The chemical problem at this site is its mixed character: a binder has to cover small, often nonpolar residues on the target's strands and helices while also satisfying charged side chains and exposed loop backbone. The target is a META domain-containing protein from Sphingomonas, and the binder is an antibody Fv, numbered sequentially along each chain. All structures and binding outcomes here come from computer prediction, not measurement.

Target sequence: MKYLLPLITLMLAACNQQDDAPAPVQNEPAETPAAAEEVPSLEGSWNVTMAEGRDASAMGMTASFAGGSATLSTGCFRRGWTYTQQRNAVAFTTSPSGSSNCGGSRPGASEEGAFAALAESNIAIFGKEGKEATLSGTAGTLTLERR

Starting design: VH: DVQLQESGPSLVKPSQTLSLTCSVTGDSVTSDFWSWIRKFPGNRLEYMGYVNPLGFSNYNPSLKSRISITRDTSKNQYYLDLNSVTTEDTATYYCANVAGDYWGQGTLVTVSA VL: DIVLTQSPATLSVTPGNSVSLSCRASQSTERPVHWYQQKSHESPRLLIKYNDFRESGIPSRFSGSGSGTDFTLSINSVETEDFGMYFCQQSGRQTVTFGGGTKLEIK

Round 1 takes the starting design as the current lead and mutates heavy-chain Asn58 to Tyr, in CDR-H2. The asparagine only grazes target Val25, Gln26 and Asn27. The predicted effect is strongly negative. The variant cannot be placed reliably on the target; the ring may be too bulky beside this loop, but such faint original contacts leave the cause uncertain.

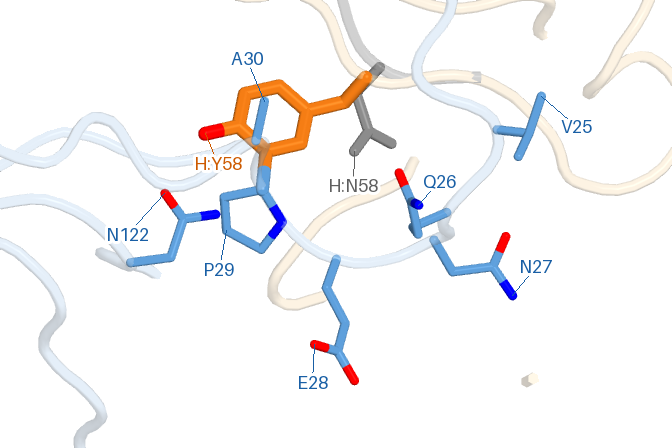
Heavy-chain Asn58 to Tyr near target Val25 through Ala30 and Asn122, with the old side chain gray, the new one orange and target residues blue. These views use one predicted model apiece and draw its polar contacts as dashes; the discussion ignores those that don't recur across predictions.

Round 2 shortens light-chain Gln94 to Asn in CDR-L3, where the glutamine brushes target Gln26 and Thr138. This is predicted to be neutral. Asn94 hydrogen-bonds to target Asn122, but the pose shifts and heavy-chain Phe56 loses target Glu28 and Pro29. Gain and loss may cancel, and Gln94 stays.

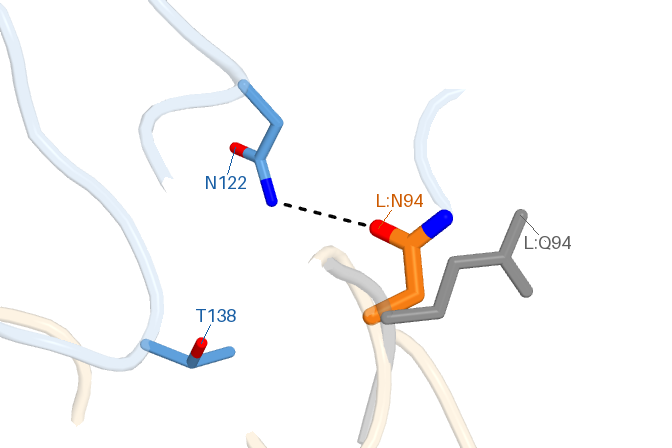
Light-chain Gln94 to Asn with target Asn122 and Thr138, the old binder overlaid on the new pose.

Round 3 mutates light-chain Val96 to Ala, trimming a CDR-L3 side chain that rests against target Thr138. Predicted affinity falls sharply, and no dependable binding mode emerges. Removing valine's methyl groups probably leaves a gap beside a threonine that light-chain Ser91 and Gly92 also hold through hydrogen bonds.

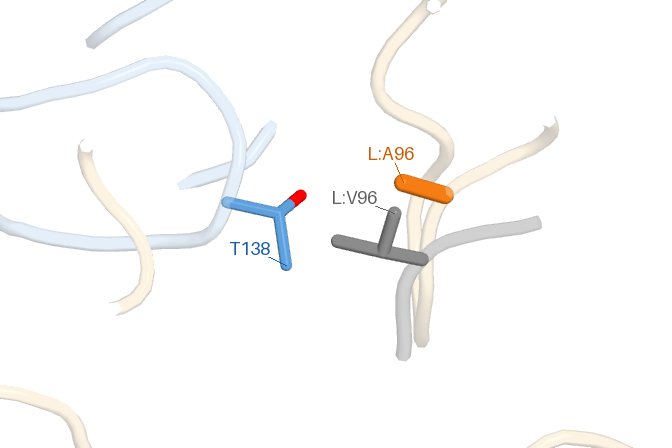
Light-chain Val96 to Ala beside target Thr138.

In round 4, the mutation is light-chain Phe53 to Ile. This CDR-L2 ring lies across target Arg106, Gly108, Ala109 and Glu112, where a loop meets a helix. The variant is a much poorer predicted binder, and its position on the target is uncertain. Glycine and alanine leave a shallow surface, which a flat ring plausibly covers better than a branched side chain.

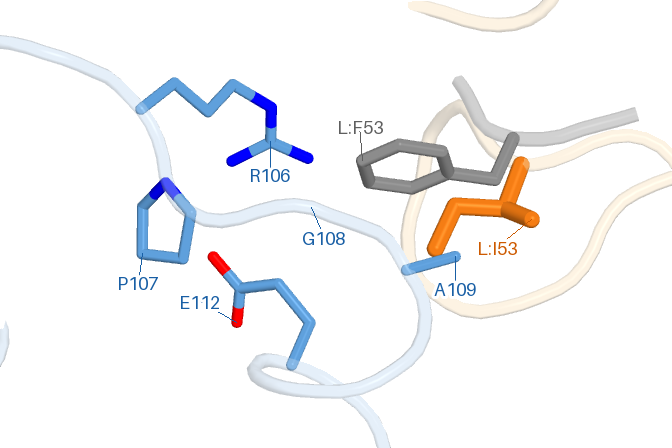
Light-chain Phe53 to Ile, overlaid on the earlier pose, with target Arg106 through Ala109 and Glu112.

Round 5 mutates heavy-chain Phe33 to Leu in CDR-H1. The phenylalanine sits against target Asn122, Ile123, Ser136 and Gly137. The modelled interaction gets stronger, making this the current lead. The pose shifts and Leu33 meets target Gly140 and Thr141 instead. Meanwhile, heavy-chain Phe56 loses target Glu28, and light-chain Arg93 loses its contact with target Ala91 and its backbone hydrogen bond to Asn122. The smaller hydrophobe may let the Fv settle more comfortably against these strands, although the contacts alone do not explain the gain.

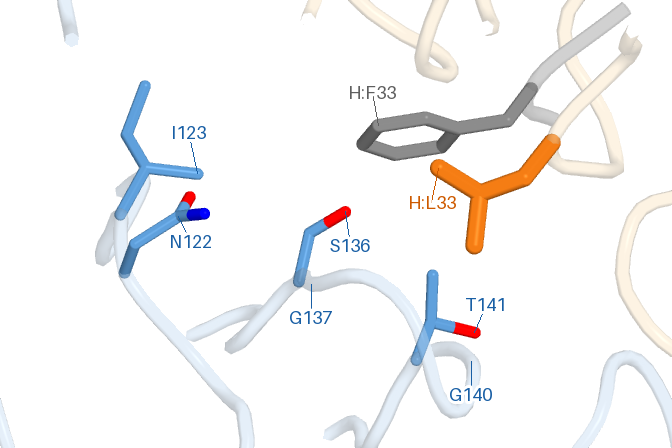
Heavy-chain Phe33 to Leu with target Asn122, Ile123, Ser136, Gly137, Gly140 and Thr141.

With Leu33 in place, round 6 tries heavy-chain Phe56 to Ile. In the current lead, this CDR-H2 ring touches target Leu5, Pro29 and Ile123, all nonpolar. Predicted affinity is essentially unchanged. Ile56 keeps only Ile123, while the shifted pose adds a salt bridge from heavy-chain Asp101 to target Arg54. Either that compensates or the ring is dispensable; Phe56 is retained.

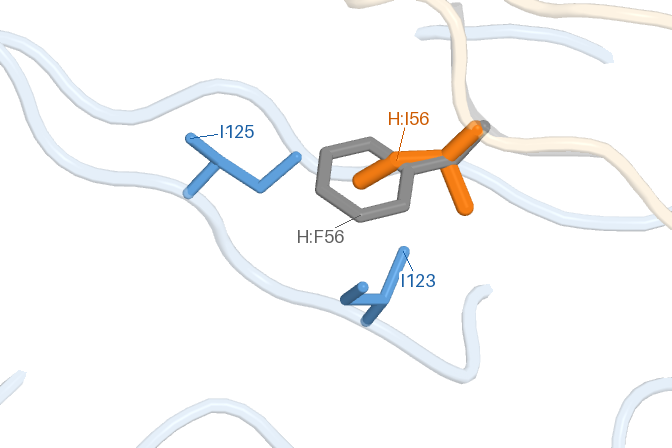
Heavy-chain Phe56 to Ile with target Ile123 and Ile125, the old binder overlaid on the new pose.

Round 7 changes heavy-chain Asn52 to Ala, at a CDR-H2 position in only marginal contact with target Ile123 and Ser136. The mutation is predicted to be severely deleterious, leaving no trustworthy pose. Those slight contacts do not account for this. The asparagine might help hold its own loop in shape, as asparagines near turns often do.

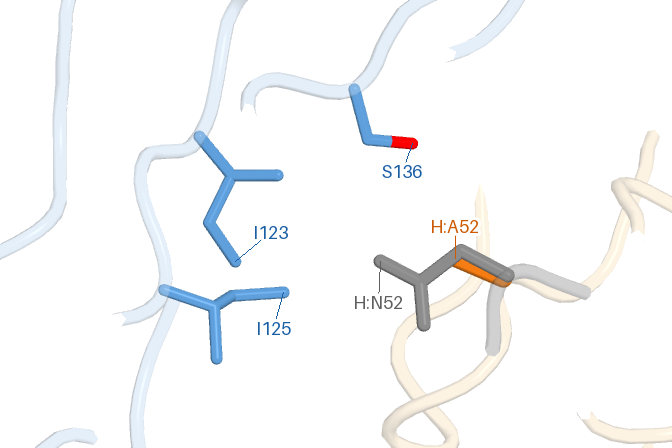
Heavy-chain Asn52 to Ala, overlaid on the earlier pose, with target Ile123, Ile125 and Ser136.

Round 8 mutates light-chain Phe53 to Leu. The ring now covers target Arg106, Gly108 and Ala109. The modelled interaction gets far weaker, with no reliable placement of the Fv. Since both isoleucine and leucine fare badly here, hydrophobicity alone seems insufficient, and the ring's broad, flat face is probably what matters.

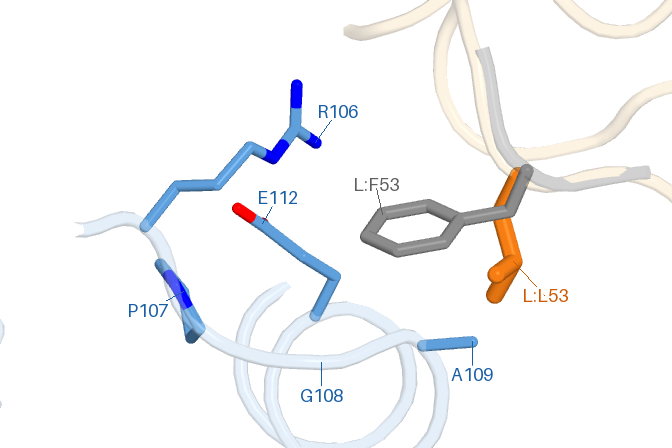
Light-chain Phe53 to Leu, overlaid on the earlier pose, with target Arg106 through Ala109 and Glu112.

Round 9 mutates light-chain Tyr50 to Met, also in CDR-L2. The tyrosine hydrogen-bonds to target Glu52 and leans on helix residues Glu112 and Gly113. Predicted affinity falls steeply, and the complex has no well-defined arrangement. Methionine offers neither a hydroxyl nor a rigid ring, so it likely gives up both roles; this mutation cannot separate them.

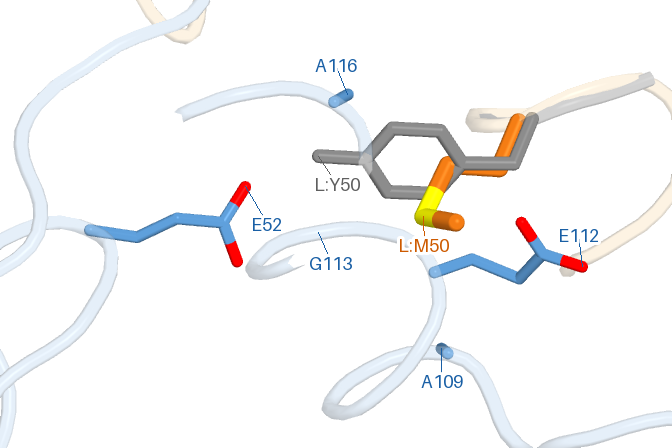
Light-chain Tyr50 to Met, overlaid on the earlier pose, with target Glu52, Ala109, Glu112, Gly113 and Ala116.

In round 10, heavy-chain Phe56 to Leu replaces the ring that contacts target Leu5, Pro29 and Ile123. The predicted effect is neutral, and the current lead stands. Leu56 only skims Ile123, which suggests that the ring's wider reach contributes little.

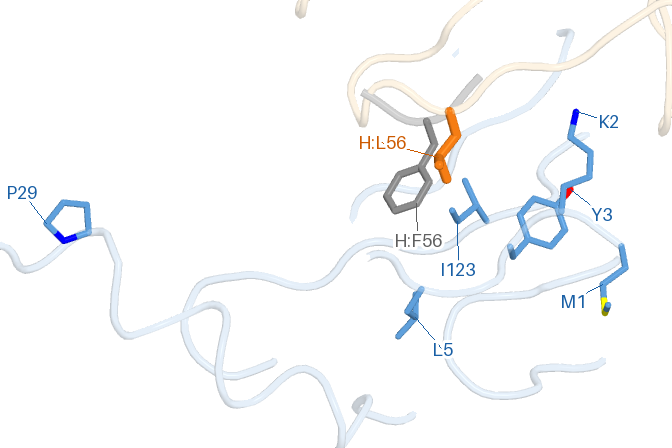
Heavy-chain Phe56 to Leu with target Met1 through Tyr3, Leu5, Pro29 and Ile123.

Round 11 mutates heavy-chain Phe56 to Asn, putting an amide in place of the ring beside the same target Leu5, Pro29 and Ile123. This variant is a poorer predicted binder. The pose shifts, and Asn56 makes just glancing contact with Ile123. Leucine is similar in size and touches as little, so polarity is the likelier problem: an amide is costly to shield from water without a hydrogen-bond partner.

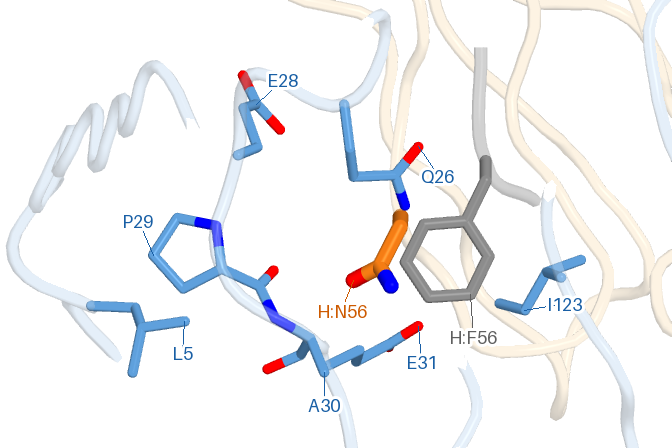
Heavy-chain Phe56 to Asn with target Leu5, Gln26, Glu28 through Glu31 and Ile123.

Round 12 mutates light-chain Arg93 to Lys in CDR-L3. The arginine hydrogen-bonds to the backbone of target Phe92, and its own backbone bonds to target Glu120. The modelled interaction stays about as strong. In a shifted pose, Lys93 bonds to the backbones of target Phe92 and Ala119 and forms a salt bridge with Glu120. Either positively charged donor seems to suit this spot, and Arg93 remains.

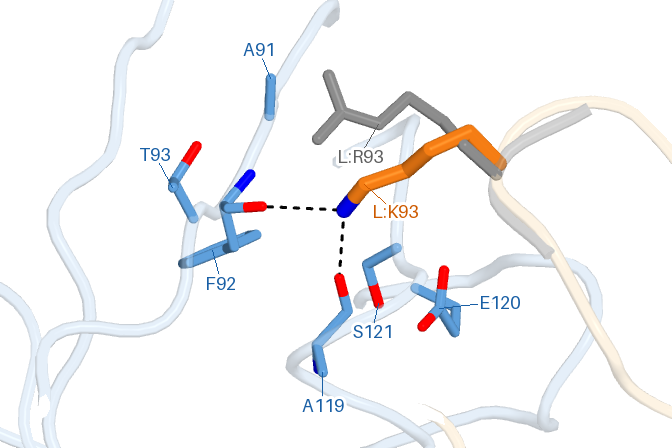
Light-chain Arg93 to Lys with target Ala91 through Thr93 and Ala119 through Ser121.

Round 13 mutates heavy-chain Ala99 to Pro in CDR-H3, where the alanine has no consistent contact with the target. Predicted affinity rises sharply, and the variant becomes the current lead. Pro99 nestles against target Ala139. Other heavy-chain residues gain contacts too: Leu33 with target Thr138, Asn52 with Ser136 and Leu54 with Thr134. Proline adds nonpolar surface and restricts the backbone, so it may both fill a gap and steady this short loop, seating the heavy chain more closely.

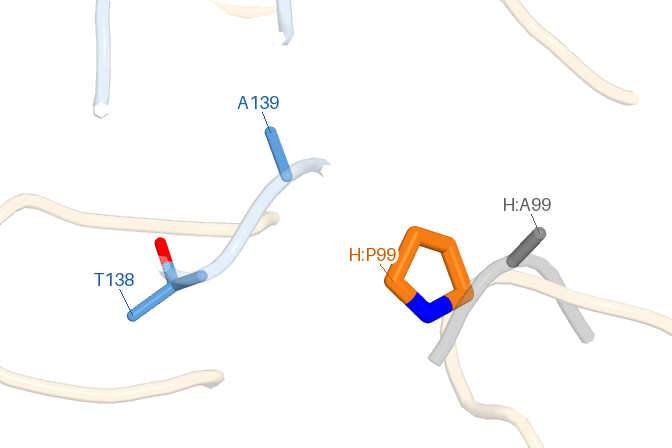
Heavy-chain Ala99 to Pro with target Thr138 and Ala139.

Round 14 tries light-chain Gly92 to Ser, at a CDR-L3 position whose backbone hydrogen-bonds to target Thr138. The mutation is predicted to be neutral and is not carried forward. Ser92 makes the same bond, presumably because a small side chain leaves the backbone undisturbed.

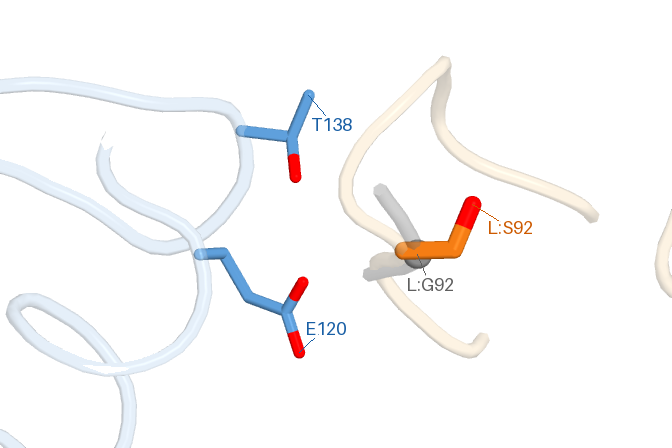
Light-chain Gly92 to Ser with target Glu120 and Thr138.

The best design overall carries heavy-chain Phe33 to Leu and Ala99 to Pro. It is a far better predicted binder than the starting design, with a confidently modelled interface.

Final design: VH: DVQLQESGPSLVKPSQTLSLTCSVTGDSVTSDLWSWIRKFPGNRLEYMGYVNPLGFSNYNPSLKSRISITRDTSKNQYYLDLNSVTTEDTATYYCANVPGDYWGQGTLVTVSA VL: DIVLTQSPATLSVTPGNSVSLSCRASQSTERPVHWYQQKSHESPRLLIKYNDFRESGIPSRFSGSGSGTDFTLSINSVETEDFGMYFCQQSGRQTVTFGGGTKLEIK

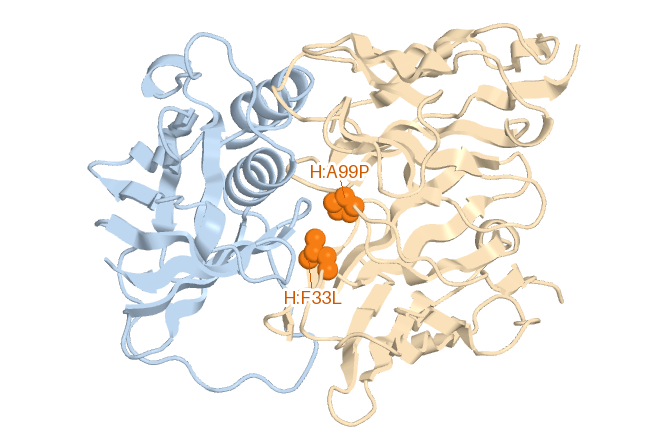
The whole final complex, with the target pale blue, the binder pale orange and the side chains that differ from the start as orange spheres.

The predictions favor a close fit around the target's Thr138 and Ala139 loop: leucine over phenylalanine at heavy-chain 33, proline over alanine at heavy-chain 99, and valine over alanine at light-chain 96. Light-chain Ser91 and the backbone of position 92, either glycine or serine, supply hydrogen bonds there. On the surface formed by target Glu52 and Arg106 through Gly113, they favor the aromatic light-chain Tyr50 and Phe53, accompanied by an untested salt bridge from light-chain Asp52 to Arg106.

There is more freedom near target Ile123, where heavy-chain 56 accepts phenylalanine, isoleucine or leucine, and near target Glu120, where light-chain 93 accepts arginine or lysine. The changes to avoid, by these predictions, are aliphatic replacements for the CDR-L2 rings, a polar amide at heavy-chain 56, alanine for heavy-chain Asn52 and tyrosine for heavy-chain Asn58. Those asparagines show that a residue with little visible contact can still matter greatly to predicted binding.